Q: The target is an archaeal 7-cyano-7-deazaguanine synthase, with this sequence: MNKIDELINWFDGKKKVLIALSGGVDSALVAYTAFQKLGASAIAVTADYKTLSNDELNSAQRISSEIGIKQIIINYNELENENFVRNDNMRCFYCRDELATNLNHLAKKLCIETIVDGTQLDDLGDYRPGIDALHSNGIRSPLVEIGFTKRQIREESKKIGLSVYDRPSNSCLASRIPWGQRVSAERLTRIEVGESFVKQILHVNQVRVRDFDGVAKIEIEKNQLEQLADKTKLNEITLKLEQIGFKSVLIDQEGYKSGKINVIAD

The starting binder is this nanobody: QVQLQESGGGLVQAGGSLRLSCAASGTDVRDNAVGWYRQAPGKEREFVATIGTRGLTSYADSVKGRFTISRDNAKNTVYLQMNSLKPEDTAVYYCAVRVQTYNTEPYWGQGTQVTVSS

The predicted pose of the binder on its target:
Amino acid sequence: MNKIDELINWFDGKKKVLIALSGGVDSALVAYTAFQKLGASAIAVTADYKTLSNDELNSAQRISSEIGIKQIIINYNELENENFVRNDNMRCFYCRDELATNLNHLAKKLCIETIVDGTQLDDLGDYRPGIDALHSNGIRSPLVEIGFTKRQIREESKKIGLSVYDRPSNSCLASRIPWGQRVSAERLTRIEVGESFVKQILHVNQVRVRDFDGVAKIEIEKNQLEQLADKTKLNEITLKLEQIGFKSVLIDQEGYKSGKINVIAD
Amino acid sequence: QVQLQESGGGLVQAGGSLRLSCAASGTDVRDNAVGWYRQAPGKEREFVATIGTRGLTSYADSVKGRFTISRDNAKNTVYLQMNSLKPEDTAVYYCAVRVQTYNTEPYWGQGTQVTVSS
């Protein structure tokens, strides 16, 4: 039995399932397989908690339309949560705990016993307090339980025809702010707009604009760094980022790496 | 003003075939997920099939392998080809579209009766 059939069959015996749907490929595959098995008894939920980028929200809506699964958008303001905005090393726990609380409230309202997310095997190799929060709230991760890696998820999603199969992973915008610096609407806005400018000017899909107390540090894939030898592009990026509130702009010469901003120093 | 009009229902012998049509106006079937649902007397409306915006199809287990959903973008019409019909398929068949995929009720057609005799 191949892994996609195992994932579809994971839903066997479930009456109704609530799927936490983000704009990414992992949760899209979970939503797809749940819908294949359960039809209208599979319901996707996307949380608009104000730190989710508009690009992610739009992607989640597109995924829902591609699959044909019912999508519910729930709203709450994560920036009102002092535990979250302090931005310590437990930020992701507080973020995911609030999400799980809202998902459980919705599930009770809808008489749904099973809530699933898009966590997969490669997520478990790092410090992941957000996964701990979801797990402690009873949320299950079928991709982990079946043993899907990120590569396998993308391969299966491509075969299925999900448009997000090659969409880069994108963590929440708060991850661009180093632990210990507070998360604010102003900072999130300049990060999001700054990433948009860089993507547009450089025609790249994987961008991080890190906000080090107003100093923008731009991360792009290493094979794209050669574009920034063009002083015209670099000057345009610098000007636009300073216009939206950054003090100055730096380019990360090592390129993009997941989790880079939150490395604990000795 | 989204409107959906089903047609193609009728009386058919078990093992026979019917093709249902759902003609849409006020929205583009290419841009929205479109589904077929059915309701037998005294029962809740149940999912039959959907076709998503990129042509991805999904079917209820009870009809998989017998029914095929398809779309004709030029006619703004979605079809349900129903083969190997069983008496259990007897129901009013509805098409539905969600113009925005979240927090909205779907637009429903008026339905078309399918009756499968033994």

All structures and outcomes here come from computation, not from experiment.

Numbering each chain sequentially, does the binder substitution P106E raise, lower or preserve binding to the target?

A: It is predicted to raise it greatly, and P106E is carried forward. Neither residue at this CDR3 position makes steady contact with the target, but other parts of the loop do change. Binder R98 gains a hydrogen bond to the backbone of target G68, Q100 gains one to target Q71, and the T101 backbone gains one to target Q61, while Y102 stops resting against Q61. Removing the rigid proline may let the loop settle into a better shape.

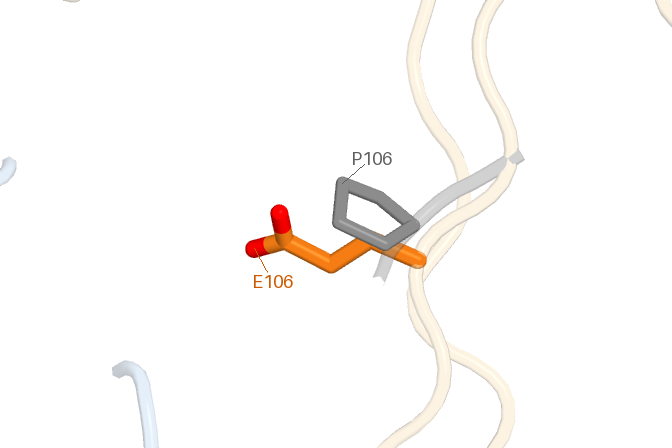
Binder P106E, with no target residue near enough to draw; close-ups show the old side chain in gray, the new one in orange and target residues in blue. Throughout, dashed lines are the polar contacts of just the one model drawn; the description keeps to bonds found in a majority of the models.

Q: Would the N103T mutant be a stronger or a weaker candidate than the best design so far?

A: Weaker, the predictions suggest, so N103 stays. This CDR3 asparagine only grazes target I73, and threonine makes no lasting contact. So small a loss explains little, though threonine's branched side chain may restrict the loop's backbone.

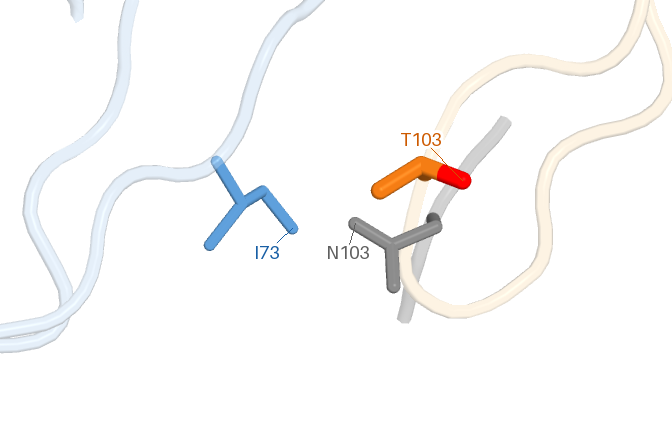
Binder N103T beside target I73.

Q: True or false: R98L strengthens binding.

A: False; predicted binding is essentially unchanged, and the substitution is set aside. In CDR3, R98 lies against target K70 and hydrogen-bonds to the G68 backbone, whereas leucine just brushes the target loop from G68 to K70. Binder T104 now nestles against target K70 and Q71, but the salt bridge from binder D61 to target K37 disappears. The gains and losses may cancel.

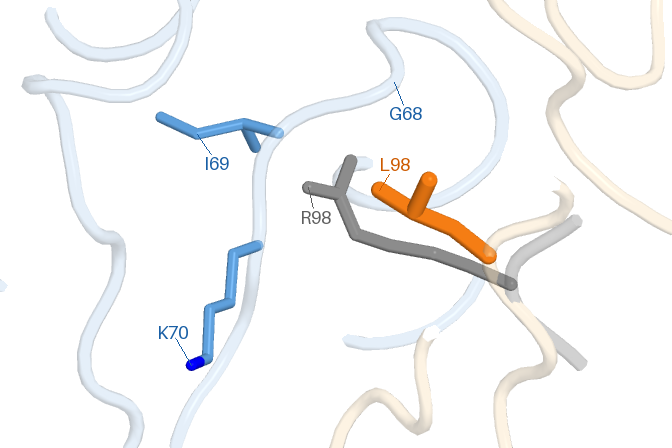
Binder R98L with target G68, I69 and K70.

Q: Does Y102S make this a better or a worse binder?

A: A worse one, as modelled, so it is not kept. In the best design so far, Y102 of CDR3 rests on target I73 and hydrogen-bonds to D48 and N75, all on the target's strands. Serine also has a hydroxyl, but is presumably too short to deliver it there. The hydrogen bonds vanish, and only a faint contact with I73 remains.

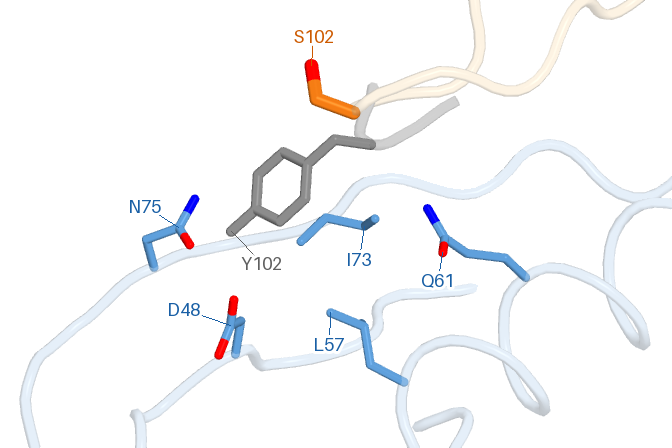
Binder Y102S with target D48, L57, Q61, I73 and N75.

Q: Does T101S weaken or strengthen the association with the target?

A: Neither, by prediction, and T101 stays. This CDR3 residue hydrogen-bonds to target Q61 through its backbone, and serine does the same. Threonine's extra methyl group appears to add little.

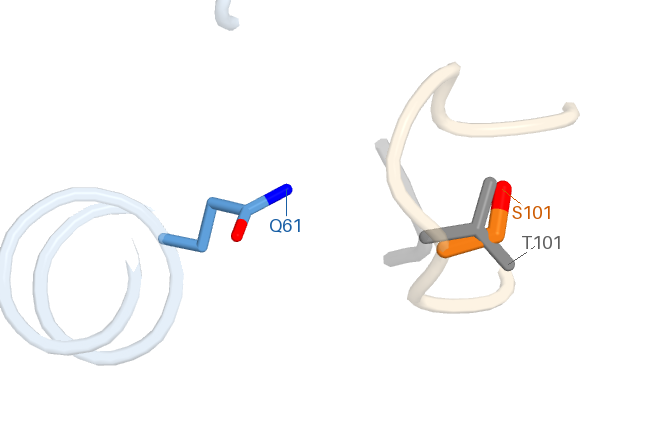
Binder T101S beside target Q61.

Q: How does Y102F stack up against the best design so far?

A: Behind it in predicted binding, so it is dropped. Phenylalanine keeps the ring against target I73 but cannot hydrogen-bond to D48 and N75. Since only the hydroxyl has been removed, the ring alone seems insufficient at this partly polar site.

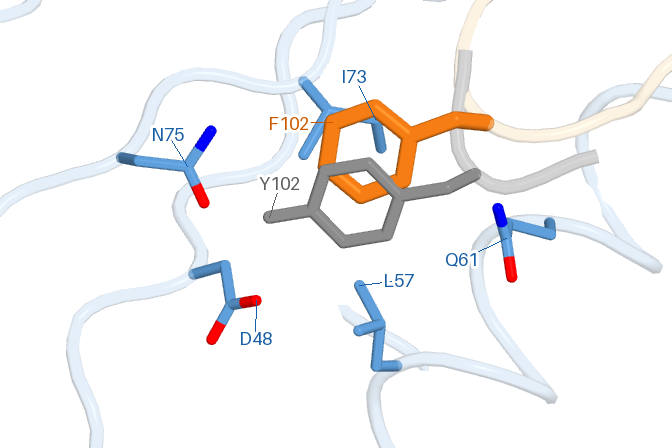
Binder Y102F with target D48, L57, Q61, I73 and N75.

Q: Does Y102H raise, lower or preserve binding?

A: It is expected to lower it, and tyrosine stays. Histidine is aromatic and can form hydrogen bonds, yet here it makes none to target D48 or N75 and scarcely reaches I73. Together with serine and phenylalanine, this suggests that the site needs both a full-sized ring and a polar group at its far tip.

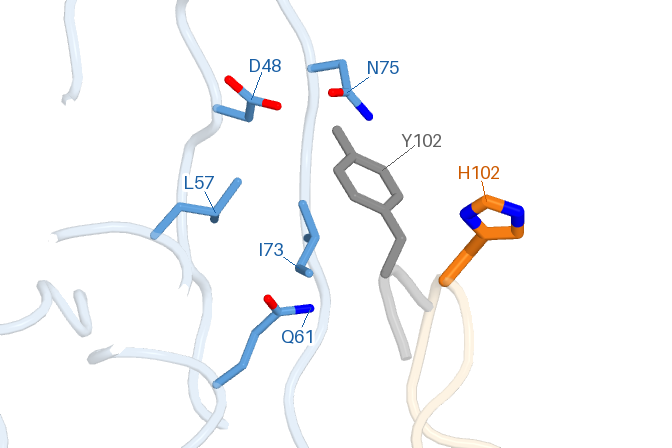
Binder Y102H with target D48, L57, Q61, I73 and N75.

Q: Would the S58A mutant be a stronger or a weaker candidate?

A: Stronger, going by the predictions, and S58A joins P106E in the best design so far. In CDR2, serine sits against F35 on a target helix and hydrogen-bonds to the neighbouring Q36. Alanine keeps the F35 contact but gives up that bond, and the salt bridge from binder D61 to target K37 also goes. These losses do not explain a gain. Perhaps a small nonpolar group suits the aromatic ring better than a hydroxyl, which is costly to strip of water.

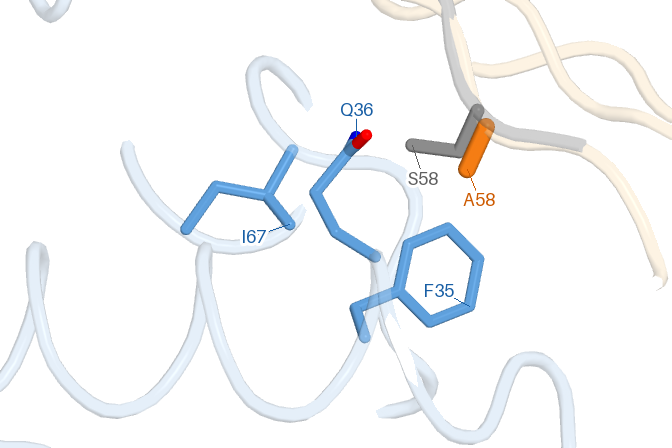
Binder S58A with target F35, Q36 and I67.

Q: True or false: D28I and Q100R together strengthen binding.

A: False; predicted binding gets much weaker, and neither is kept. Position 28, in CDR1, has no steady target contact with either side chain. In CDR3, Q100 lightly touches target Q61, S64, S65, I69 and Q71, while arginine leans on Q61 alone. Binder Y102 also gains contact with target N75. A long, charged side chain might fit poorly where glutamine sat, but the contacts do not account for so large a drop, and either substitution could be responsible.

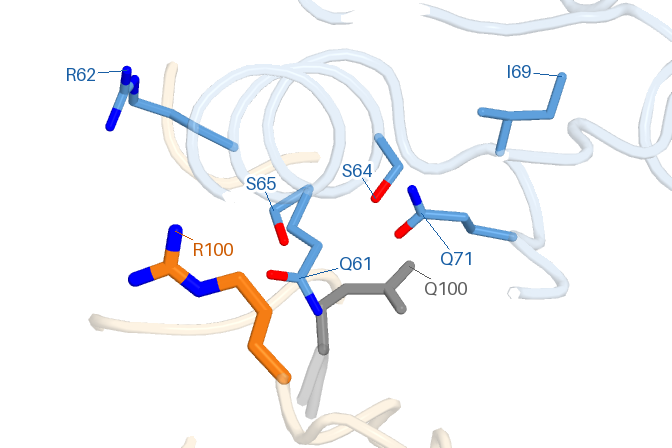
Binder Q100R with target Q61, R62, S64, S65, I69 and Q71.

Q: Do R98L and N103G together make a better or a worse binder?

A: A better one, as computed, and both are carried forward. Leucine again trades arginine's hydrogen bond to target G68 and its packing against K70 for light contact with that loop. N103 has no steady contact by this stage, whereas glycine comes just within reach of target Q61, Q71 and I73. Binder Y102 now presses against target N75, and binder T104 lies against K70 and forms a backbone-to-backbone hydrogen bond with Q71.

R98L alone was about neutral before S58A was added, which points to the glycine or to the combination, though N103G is not tested alone. Glycine's flexibility may let CDR3 lie closer along the target strand, which would also fit the poorer result with threonine.

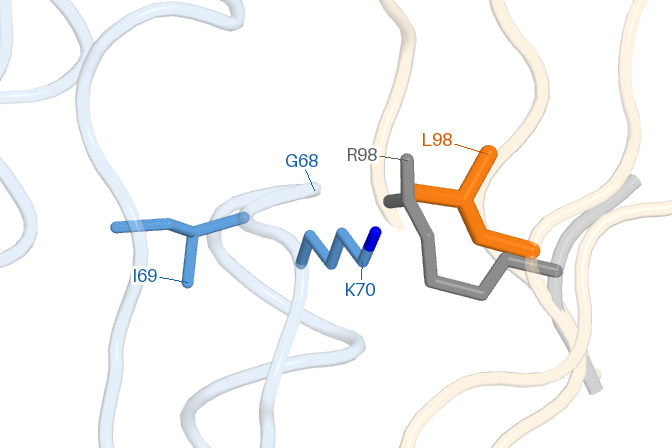
Binder R98L with target G68, I69 and K70.

Q: Does T53I weaken or strengthen the association?

A: Neither, in the model, so T53 stays. Both residues at this CDR2 position rest on target S65 and hydrogen-bond to it backbone to backbone. Isoleucine also reaches target E66, and binder R54 gains a hydrogen bond to the backbone of target G161, yet these additions bring no clear benefit. As at position 101, the backbone bond survives a change of side chain.

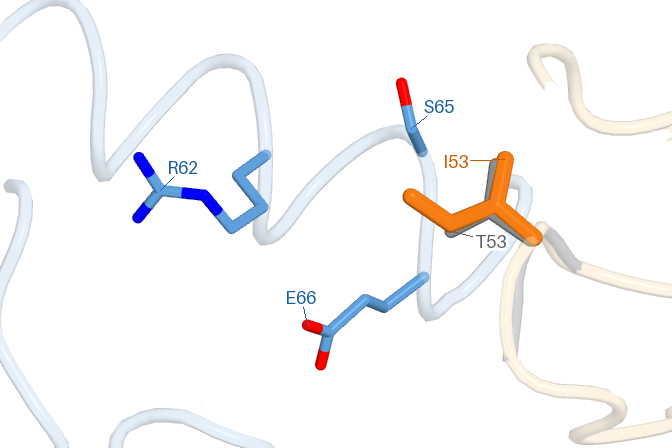
Binder T53I with target R62, S65 and E66.

Q: How does L56D compare with the best design so far?

A: It is predicted to fall far behind, and is discarded. L56 in CDR2 fits against target Y32 and I160, a hydrophobic patch well suited to leucine. Aspartate loses Y32 and only skims I160 and E66. It probably suffers both from the lost packing and from placing a negative charge near the acidic E66.

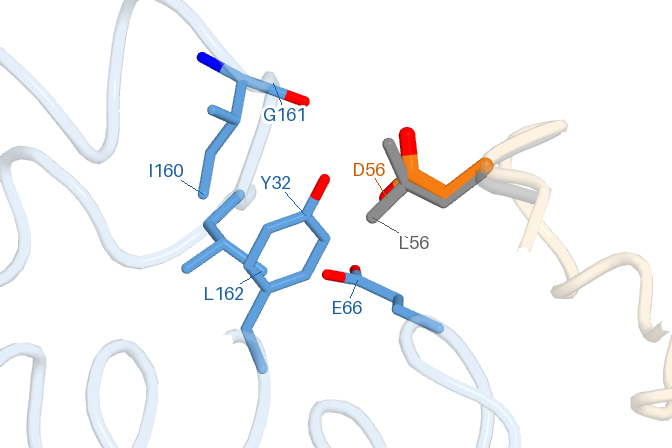
Binder L56D with target Y32, E66, I160, G161 and L162.

Q: Do T50F and T53N together raise, lower or preserve binding?

A: They lower predicted binding sharply, and neither is kept. Both sit in CDR2, and their contacts look much as before: position 50 still meets target F35, and position 53 keeps its packing and backbone bond with S65. Over in CDR3, Y102 stops packing against target N75. A bulky phenylalanine might shift how the binder sits, but its effect cannot be separated from that of T53N.

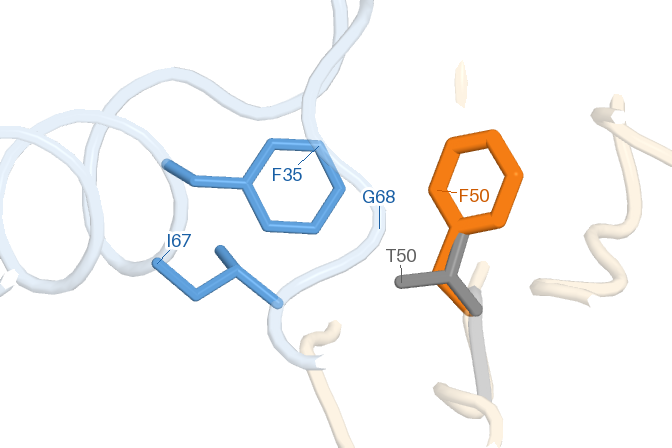
Binder T50F with target F35, I67 and G68.

Q: Would a mutant with G52H and T57G be a stronger or a weaker candidate?

A: Much weaker, the predictions indicate, so both are left out. In the best design so far, G52 in CDR2 just touches target S65 and E66, and the T57 backbone hydrogen-bonds to target Q36. The mutant cannot be placed reliably on the target, so its contacts are unknown. Histidine may crowd the target helix, or glycine at 57 may loosen the loop; the pair does not reveal which.

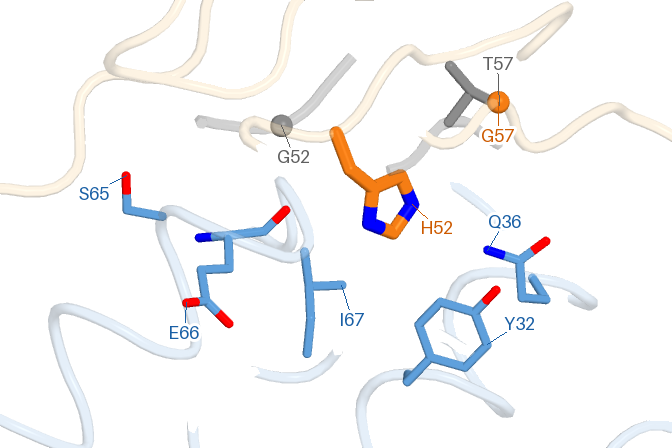
Binder G52H and T57G with target Y32, Q36, S65, E66 and I67.

Q: True or false: T50A strengthens binding.

A: False; modelled binding gets far weaker, and T50 stays. Alanine still contacts target F35, but binder L56 loses its packing against target I160, and binder Y102 its packing against N75. Threonine may be the right size to seat the binder so that these other contacts form. That would fit the phenylalanine mutant too, although it carried a second substitution.

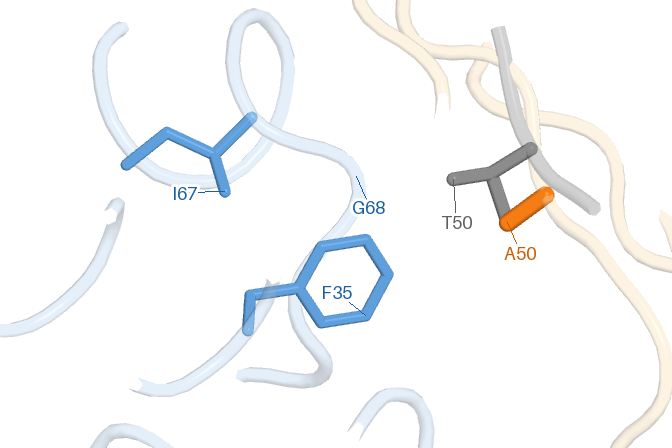
Binder T50A with target F35, I67 and G68.

Q: Which design comes out best overall?

A: The one carrying S58A, R98L, N103G and P106E. It is predicted to bind far better than the starting nanobody, with a confidently modelled interface. Its sequence is: QVQLQESGGGLVQAGGSLRLSCAASGTDVRDNAVGWYRQAPGKEREFVATIGTRGLTAYADSVKGRFTISRDNAKNTVYLQMNSLKPEDTAVYYCAVLVQTYGTEEYWGQGTQVTVSS

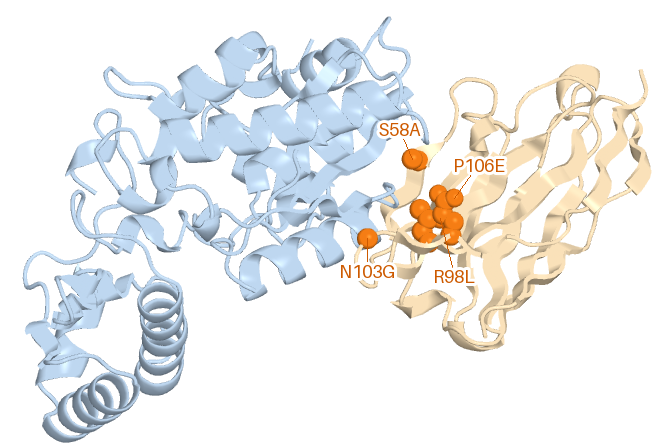
The whole final complex, with the target in pale blue, the binder in pale orange and the side chains that differ from the start as orange spheres.

Q: What does this target want from a binder?

A: The predictions favor a close, largely nonpolar fit around target F35, Y32 and I160. That means threonine at binder position 50, alanine at 58 and a hydrophobic residue such as leucine at 56, with framework F47 also against F35. Salt bridges from binder R54 to target E66 and from binder D61 to target K37 are present in the final model, though neither is tested directly.

In CDR3, they favor tyrosine at 102, with its ring on target I73 and its hydroxyl reaching D48 and N75. They also favor glutamate over proline at 106, and glycine at 103 combined with leucine at 98, where T104 pairs with the backbone of target Q71. Binder positions 53 and 101 bond through their backbones and tolerate isoleucine and serine respectively.

The predictions argue against aspartate at 56, alanine at 50, threonine at 103, and serine, phenylalanine or histidine at 102. They also disfavor D28I with Q100R, T50F with T53N, and G52H with T57G, each judged only as a pair.